Fitting a minibinder to an adaptin-like domain

This site poses a chemical problem: its helices and loops set greasy side chains next to polar groups, and a binder has to cover the former without leaving the latter buried and unpaired. The target is a clathrin/coatomer adaptor adaptin-like N-terminal domain-containing protein from Protostomia. All structures and binding changes here are computed predictions, not observations.

Target sequence: MACFMTPDLARDLHSDIMSLINSSKPYLRKKAILLMYRVFLKYPDALRICFPRLKEKLEDSDPGVQSAAVNVICELARKNPQNYLALAPIFFKLMNTSTNNWVLIKIIKLISIHYI

Starting binder, 78 residues: SEEIREILARIMKKRMRRLLEEIKKDNSPEVRRALRELLKIFKKRLPDGLPPETIDKLEDFADSNTTDGADELISLLA

Co-folded model of the target and the binder:
């Protein structure tokens, strides 16, 4: 089974993700992040299309949404660490400003594994 | 890189000081768990960033139920 069997499937998944990721409701934005991760596992090329939306959620106002984005990026970084070197400025910003201790701890783990 | 290790150590010590201040204010089990997790990472990845006796004292404090000694530990992390 091919990961990107049709343009129609890719378009439908993108549309669903964009609808959820732009919702005013945090639980729907979190659902979008989790859907993005499942899509990335099956359709790696979709990563290029959806990654900017995932990156934006690192600064989401909702702690649950932010934590989900950090978790997904940590999983992706385990597989391809070089792809996340450009995120260092955002991660240092989050380490200095975040009040969520568990988000901070996940970011510290990511930095400690890949930058030292 | 040595530069990144120094930056990370400085950030982690600053956060540990903040967690100790939070424990003084509200002796929260959640904050103690966060402190223990930071200490685990620090000990594993940056063992030369603090004296071993300071790391031992921080671990003992995190595993305790008292706020006594928090100010001394904050000073040691300066």
């Amino acid at each position: 089974m091919a990961c990107f069997m049709t343009p129609d499937l890719a378009r439908d998944l993108h549309s669903d993700i964009m609808s959820l990721i732009n919702s005013s409701k945090p639980y729907l934005r979190k659902k979008a992040i989790l859907l993005m991760y499942r899509v990335f596992l099956k359709y790696p090329d979709a990563l290029r299309i959806c990654f900017p939306r995932l990156k934006e959620k690192l600064e989401d106002s909702d702690p649950g949404v932010q934590s989900a984005a950090v978790n997904v990026i940590c999983e992706l970084a385990r597989k391809n660490p070089q792809n996340y070197l450009a995120l260092a400025p955002i991660f240092f910003k989050l380490m200095n400003t975040s009040t969520n201790n568990w988000v901070l701890i996940k970011i510290i783990k990511l930095i400690s594994i890949h930058y030292i | 890189s040595e530069e990144i290790r120094e930056i990370l150590a400085r950030i982690m010590k600053k956060r540990m000081r903040r967690l100790l201040e939070e424990i003084k204010k509200d002796n929260s089990p959640e904050v103690r768990r966060a402190l223990r997790e930071l200490l685990k990472i620090f000990k594993k990845r940056l063992p030369d960033g603090l004296p071993p006796e300071t790391i031992d004292k921080l671990e003992d404090f995190a595993d305790s139920n008292t706020t006594d000694g928090a100010d001394e530990l904050i000073s040691l992390l300066a």

The binder's first helix lies along target F92, M95, I108 and I116, and its second along target W102, I105 and S112. Each trial edits the binder and is compared with the working design, the best so far.

1. What happens to binding when the binder carries I41P? Result: Binding probably deteriorates. In the second helix, I41 rests against target I108 and K109, while proline keeps only I108. Binder E37 gains a salt bridge to target K109, but lost packing and proline's tendency to disrupt helices likely outweigh it. I41 stays.

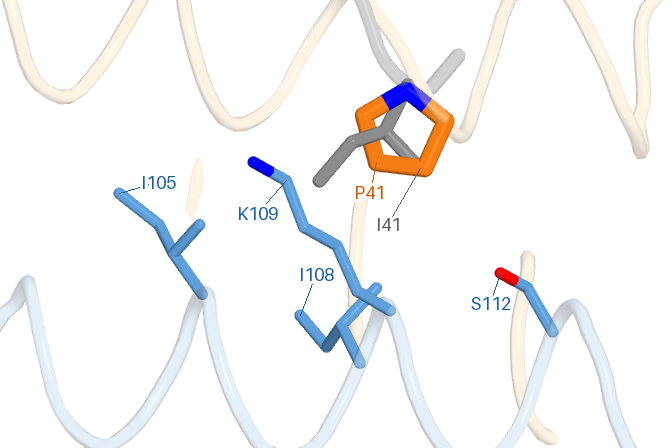
I41P near target I105, I108 and K109, with the old side chain gray, the new one orange and target residues blue. The close-ups each come from a single predicted structure, whose polar contacts are dashed; some don't hold up in repeat predictions, and the text doesn't count them.

2. How would you characterise the impact of E22Q on the bound state? Result: It is predicted to be stabilised. This first-helix position only grazes target N101 before and after, but binder R18 gains a hydrogen bond to the backbone of target N96. Removing a charge may help, though the direct contacts do not explain the gain. E22Q joins the working design.

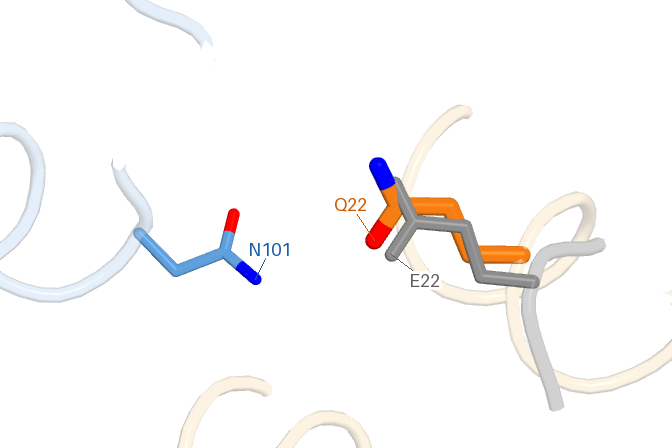
E22Q beside target N101.

3. If the working design acquires R15S, which way does binding move? Result: Downward, most likely. From the first helix, R15 hydrogen-bonds to the backbone of target M95 and S98 and lies against L104. Serine, apparently too short, merely brushes target L104 and I108, and binder R18 loses its bond too. New contacts with target N101 and W102 do not compensate, so R15 stays.

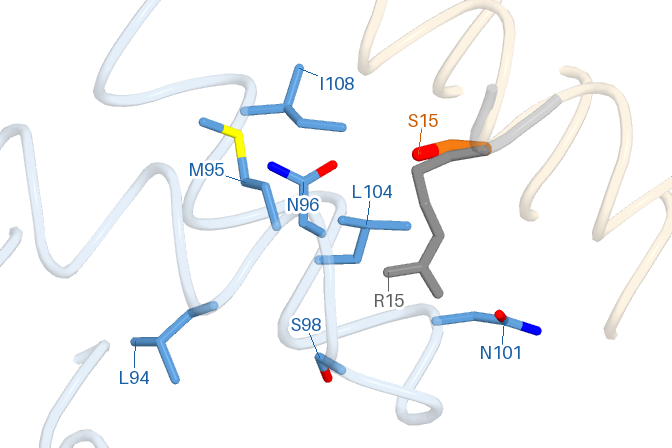
R15S near target M95, S98, L104 and I108.

4. Does binding survive Q22L+R45Y intact? Result: No, it is predicted to weaken sharply. Leucine gives up the light touch on target N101, while tyrosine in the second helix covers target S112 and I113 as arginine does. Such small contact changes do not explain the loss, and neither edit can be blamed alone. Both are discarded.

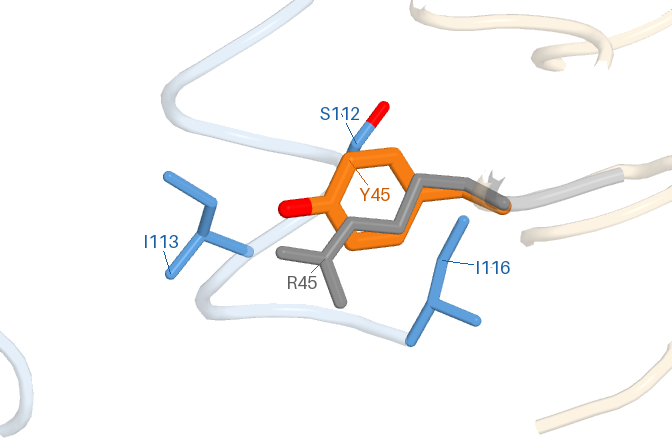
R45Y near target S112, I113 and I116.

5. Judge the R33E variant: does binding drop? Result: No, it is expected to hold about steady. R33, in the second helix, leans on target W102, whereas glutamate finds no lasting partner. That contact therefore seems dispensable, but with nothing gained the edit is not kept.

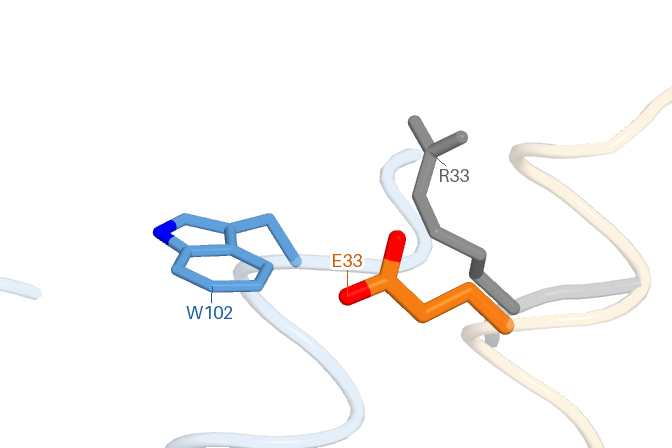
R33E beside target W102.

6. Would R5Q+A34E hurt the binder's grip? Result: Yes, predicted binding weakens greatly. Beforehand, R5 in the first helix meets target I116, and A34 in the second meets target N101. The variant cannot be placed reliably, so its contacts are unknown. Crowding a charge into alanine's space may be costly, but that is conjecture. Neither edit is kept.

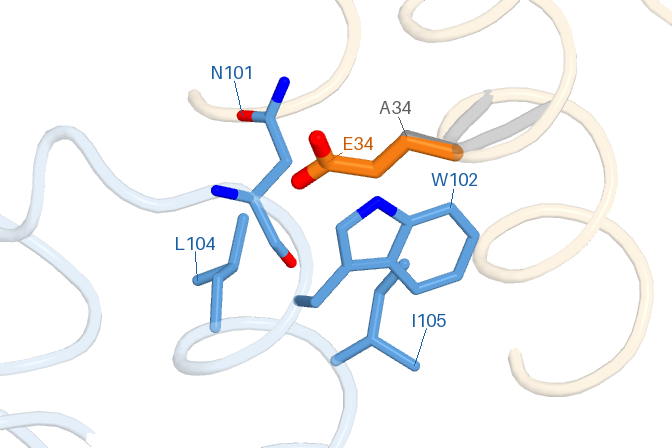
A34E, laid onto the earlier design's pose, near target N101, W102 and I105.

7. What happens to binding with L19R+E37D? Result: It probably deteriorates severely. In the working design, first-helix L19 skims target N101 and second-helix E37 lies across target W102 and I105. This variant also lacks a trustworthy pose. Aspartate offers less carbon for packing and arginine adds a bulky charge, so either could be responsible. Both are dropped.

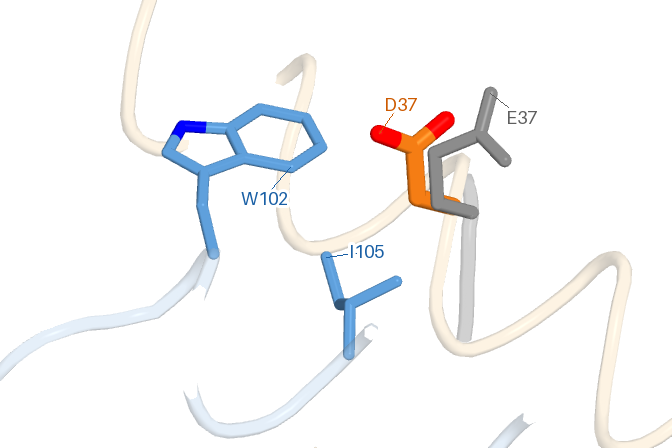
E37D, laid onto the earlier design's pose, near target W102 and I105.

8. How does K14R affect the bound state? Result: It is predicted to be essentially unaltered. Lysine in the first helix hardly reaches target N96, and arginine hydrogen-bonds to it. However, binder R18 loses its bond to that residue's backbone, so the exchange may cancel out. K14 stays.

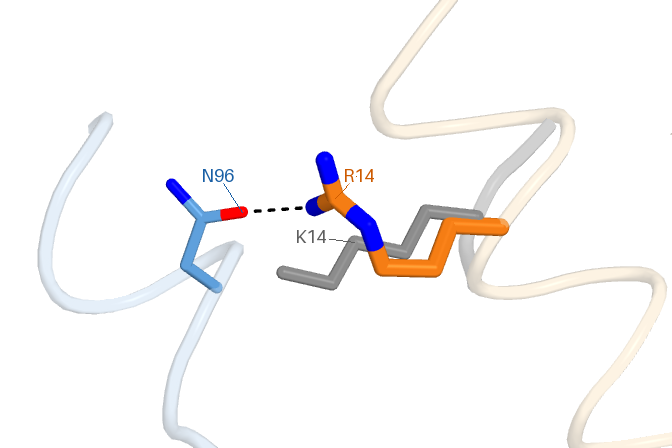
K14R beside target N96.

9. If the working design acquires L19M+A34Q, where does binding go? Result: Upward, most likely. Flexible methionine settles against target N101, which leucine only skims. Q34 keeps alanine's contact with N101, adds a hydrogen bond to it and reaches target W102 and I105. Binder Q22 now bonds to N101 too, although binder I4 loses target Y115. Fuller coverage of this amide plausibly helps, and both edits are carried forward.

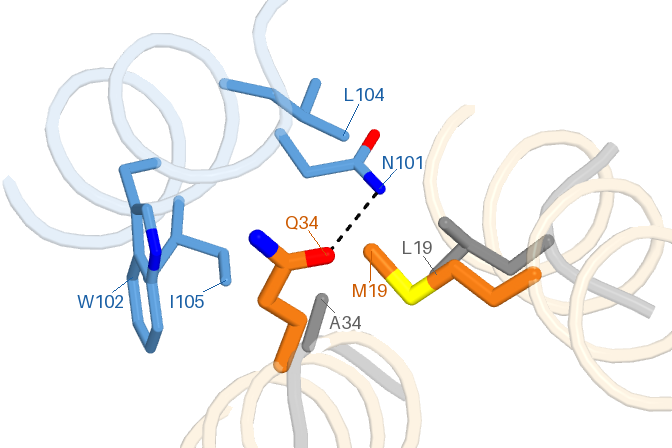
L19M+A34Q near target N101, W102 and I105.

10. Does binding survive E37I+F42Q intact? Result: Yes, and it is predicted to improve. Isoleucine covers target W102 and I105 as glutamate does, but brings no charge to these nonpolar surfaces. Position 42, also in the second helix, has no persistent target contact either way. Elsewhere, binder I4 gains target F92 and Y115, and binder L46 gains I116. The credit cannot be divided, and both edits are kept.

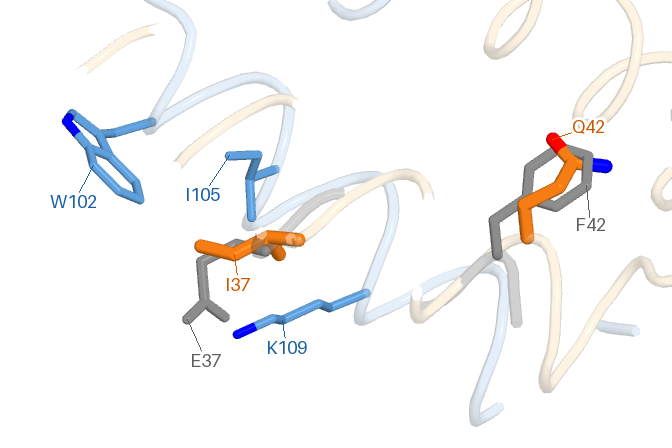
E37I+F42Q with target W102, I105 and K109.

11. Judge I4V+I37Q: does binding drop? Result: Yes, it is predicted to drop. Early in the first helix, I4 spans target F92, Y115 and I116, but the smaller valine holds only Y115. Q37 still meets target W102 and I105, though with a polar tip. Either edit could weaken the nonpolar packing, and both isoleucines stay.

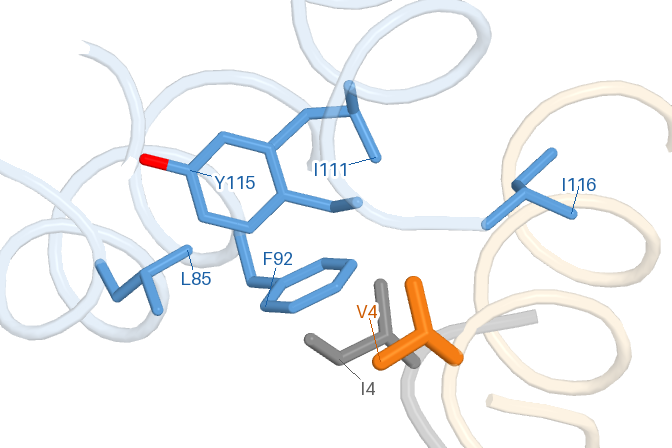
I4V near target F92, Y115 and I116.

12. Would I7F hurt the binder's grip? Result: No, binding should hold roughly steady. Both side chains reach from the first helix to target F92, and the aromatic ring finds no additional partner. Either nonpolar shape seems acceptable, and I7 remains.

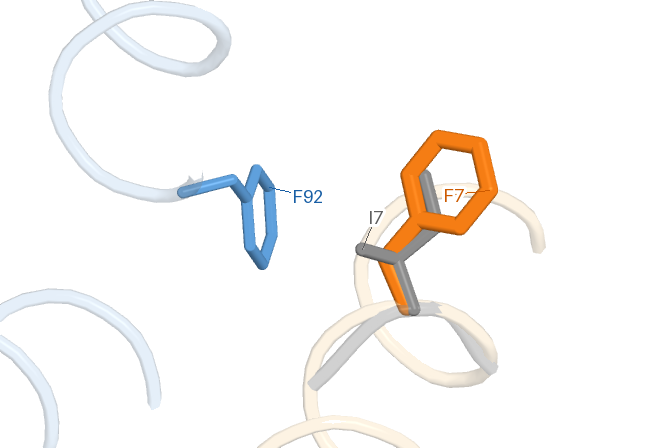
I7F beside target F92.

13. What happens to binding with R15L+L46Y? Result: It probably deteriorates. Leucine keeps target L104 but cannot hydrogen-bond to the backbone of M95 and S98. In the loop after the second helix, Y46 retains target I116 and adds a bond to S112. Binder R18 gains bonds to target S98 and N101, while binder I4, L8 and I11 each lose some packing. The loss echoes R15S, though tyrosine may contribute. Neither edit is kept.

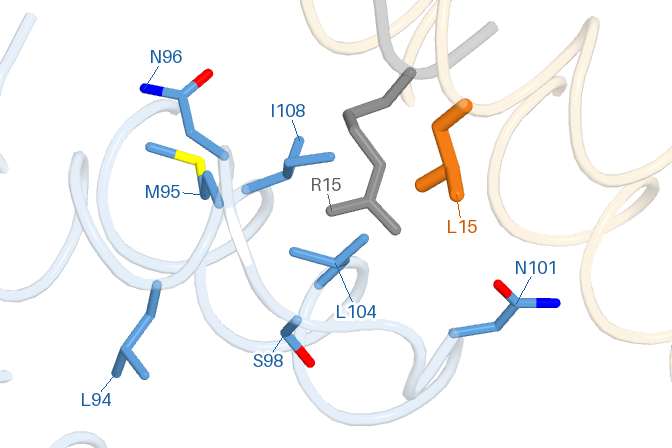
R15L near target M95, S98 and L104.

14. How does R5Y+Q34A affect the bound state? Result: The prediction leaves it about the same. Tyrosine takes over arginine's contact with target I116, which binder L8 loses. Alanine still touches target N101 but gives up the hydrogen bond, along with W102 and I105. Unless tyrosine compensates, Q34 matters less than its contacts suggest. The working design is unchanged.

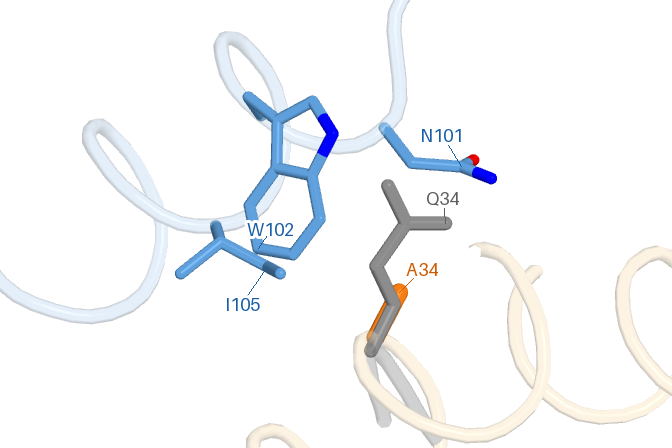
Q34A near target N101, W102 and I105.

15. If the working design acquires R15Q+Q22T, which way does binding move? Result: Probably nowhere. Q15 stays against target L104 and hydrogen-bonds to the backbone of M95 and N96, suggesting that reach and a donor group matter more here than charge. T22 loses target N101, but binder R18 switches its bond there from target N96, whose backbone binder K14 picks up. Neither edit is adopted.

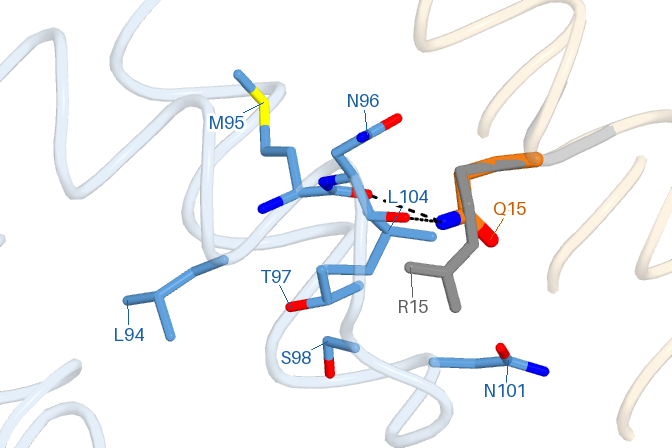
R15Q near target M95, N96, S98 and L104.

16. Does binding survive I11Y+E30G intact? Result: No, a large loss is predicted. In the first helix, tyrosine meets target F92, M95 and N96 as isoleucine does, while the bond to N96's backbone passes from binder R18 to R15. Glycine removes E30's hydrogen bond to target W102 and may loosen the second helix. Crowding by tyrosine is also possible, and both edits are discarded.

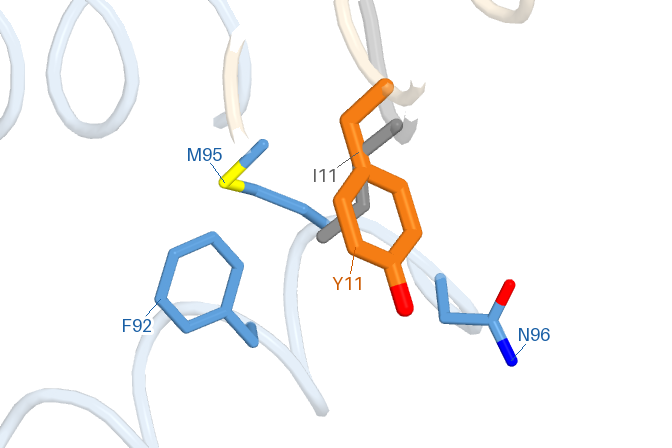
I11Y near target F92, M95 and N96.

17. Judge L46V: does binding drop? Result: No, it is expected to stay about level. Leucine rests on target I116, which the shorter valine scarcely reaches, so this loop contact appears to contribute little. L46 stays.

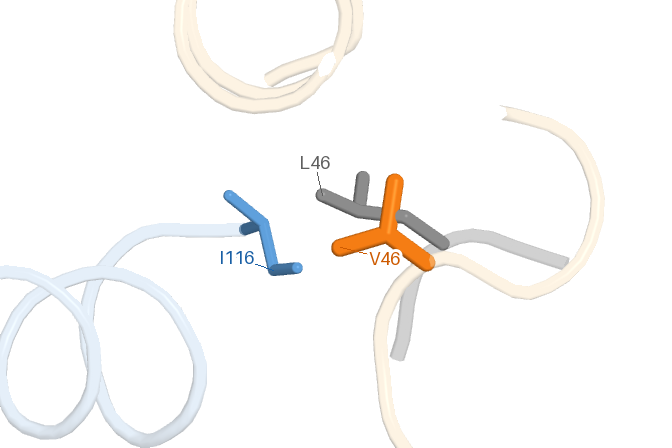
L46V beside target I116.

The best design comes from trial 10 and carries L19M+E22Q+A34Q+E37I+F42Q. It has a confidently modelled interface and is predicted to bind far better than the start.

Final sequence: SEEIREILARIMKKRMRRMLEQIKKDNSPEVRRQLRILLKIQKKRLPDGLPPETIDKLEDFADSNTTDGADELISLLA

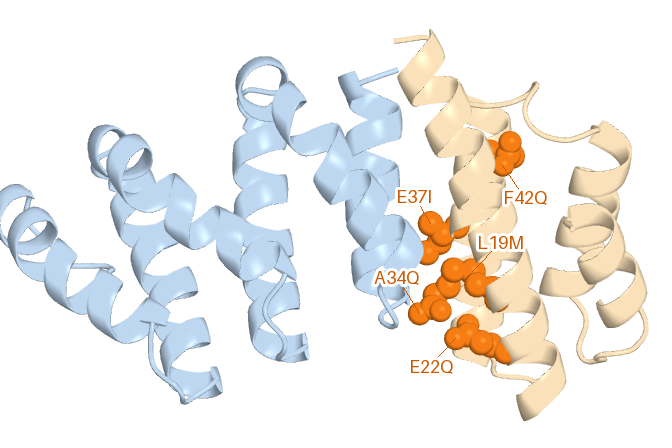
The final complex, with the target pale blue, the binder pale orange and side chains that differ from the start as orange spheres.

The predictions favor nonpolar binder side chains over the target's greasy surface: I4, I7 and I11 around F92, I37 on W102 and I105, and I41 on I108 and K109. Binder L8, M12 and L38 also cover target I108, though no trial tests them.

At the polar patches, they favor a long hydrogen-bond donor at binder position 15, arginine or perhaps glutamine, facing the backbone near target M95. Uncharged M19, Q22 and Q34 suit target N101, although the glutamines' bonds seem replaceable. Binder positions 7, 14, 33 and 46 tolerate some change.

They disfavor proline at 41 and serine at 15. Paired edits also counsel caution, without isolating a cause, about shrinking I4, placing leucine at 15, adding charge at 19 or 34, making 37 polar, or replacing I11, E30 or R45.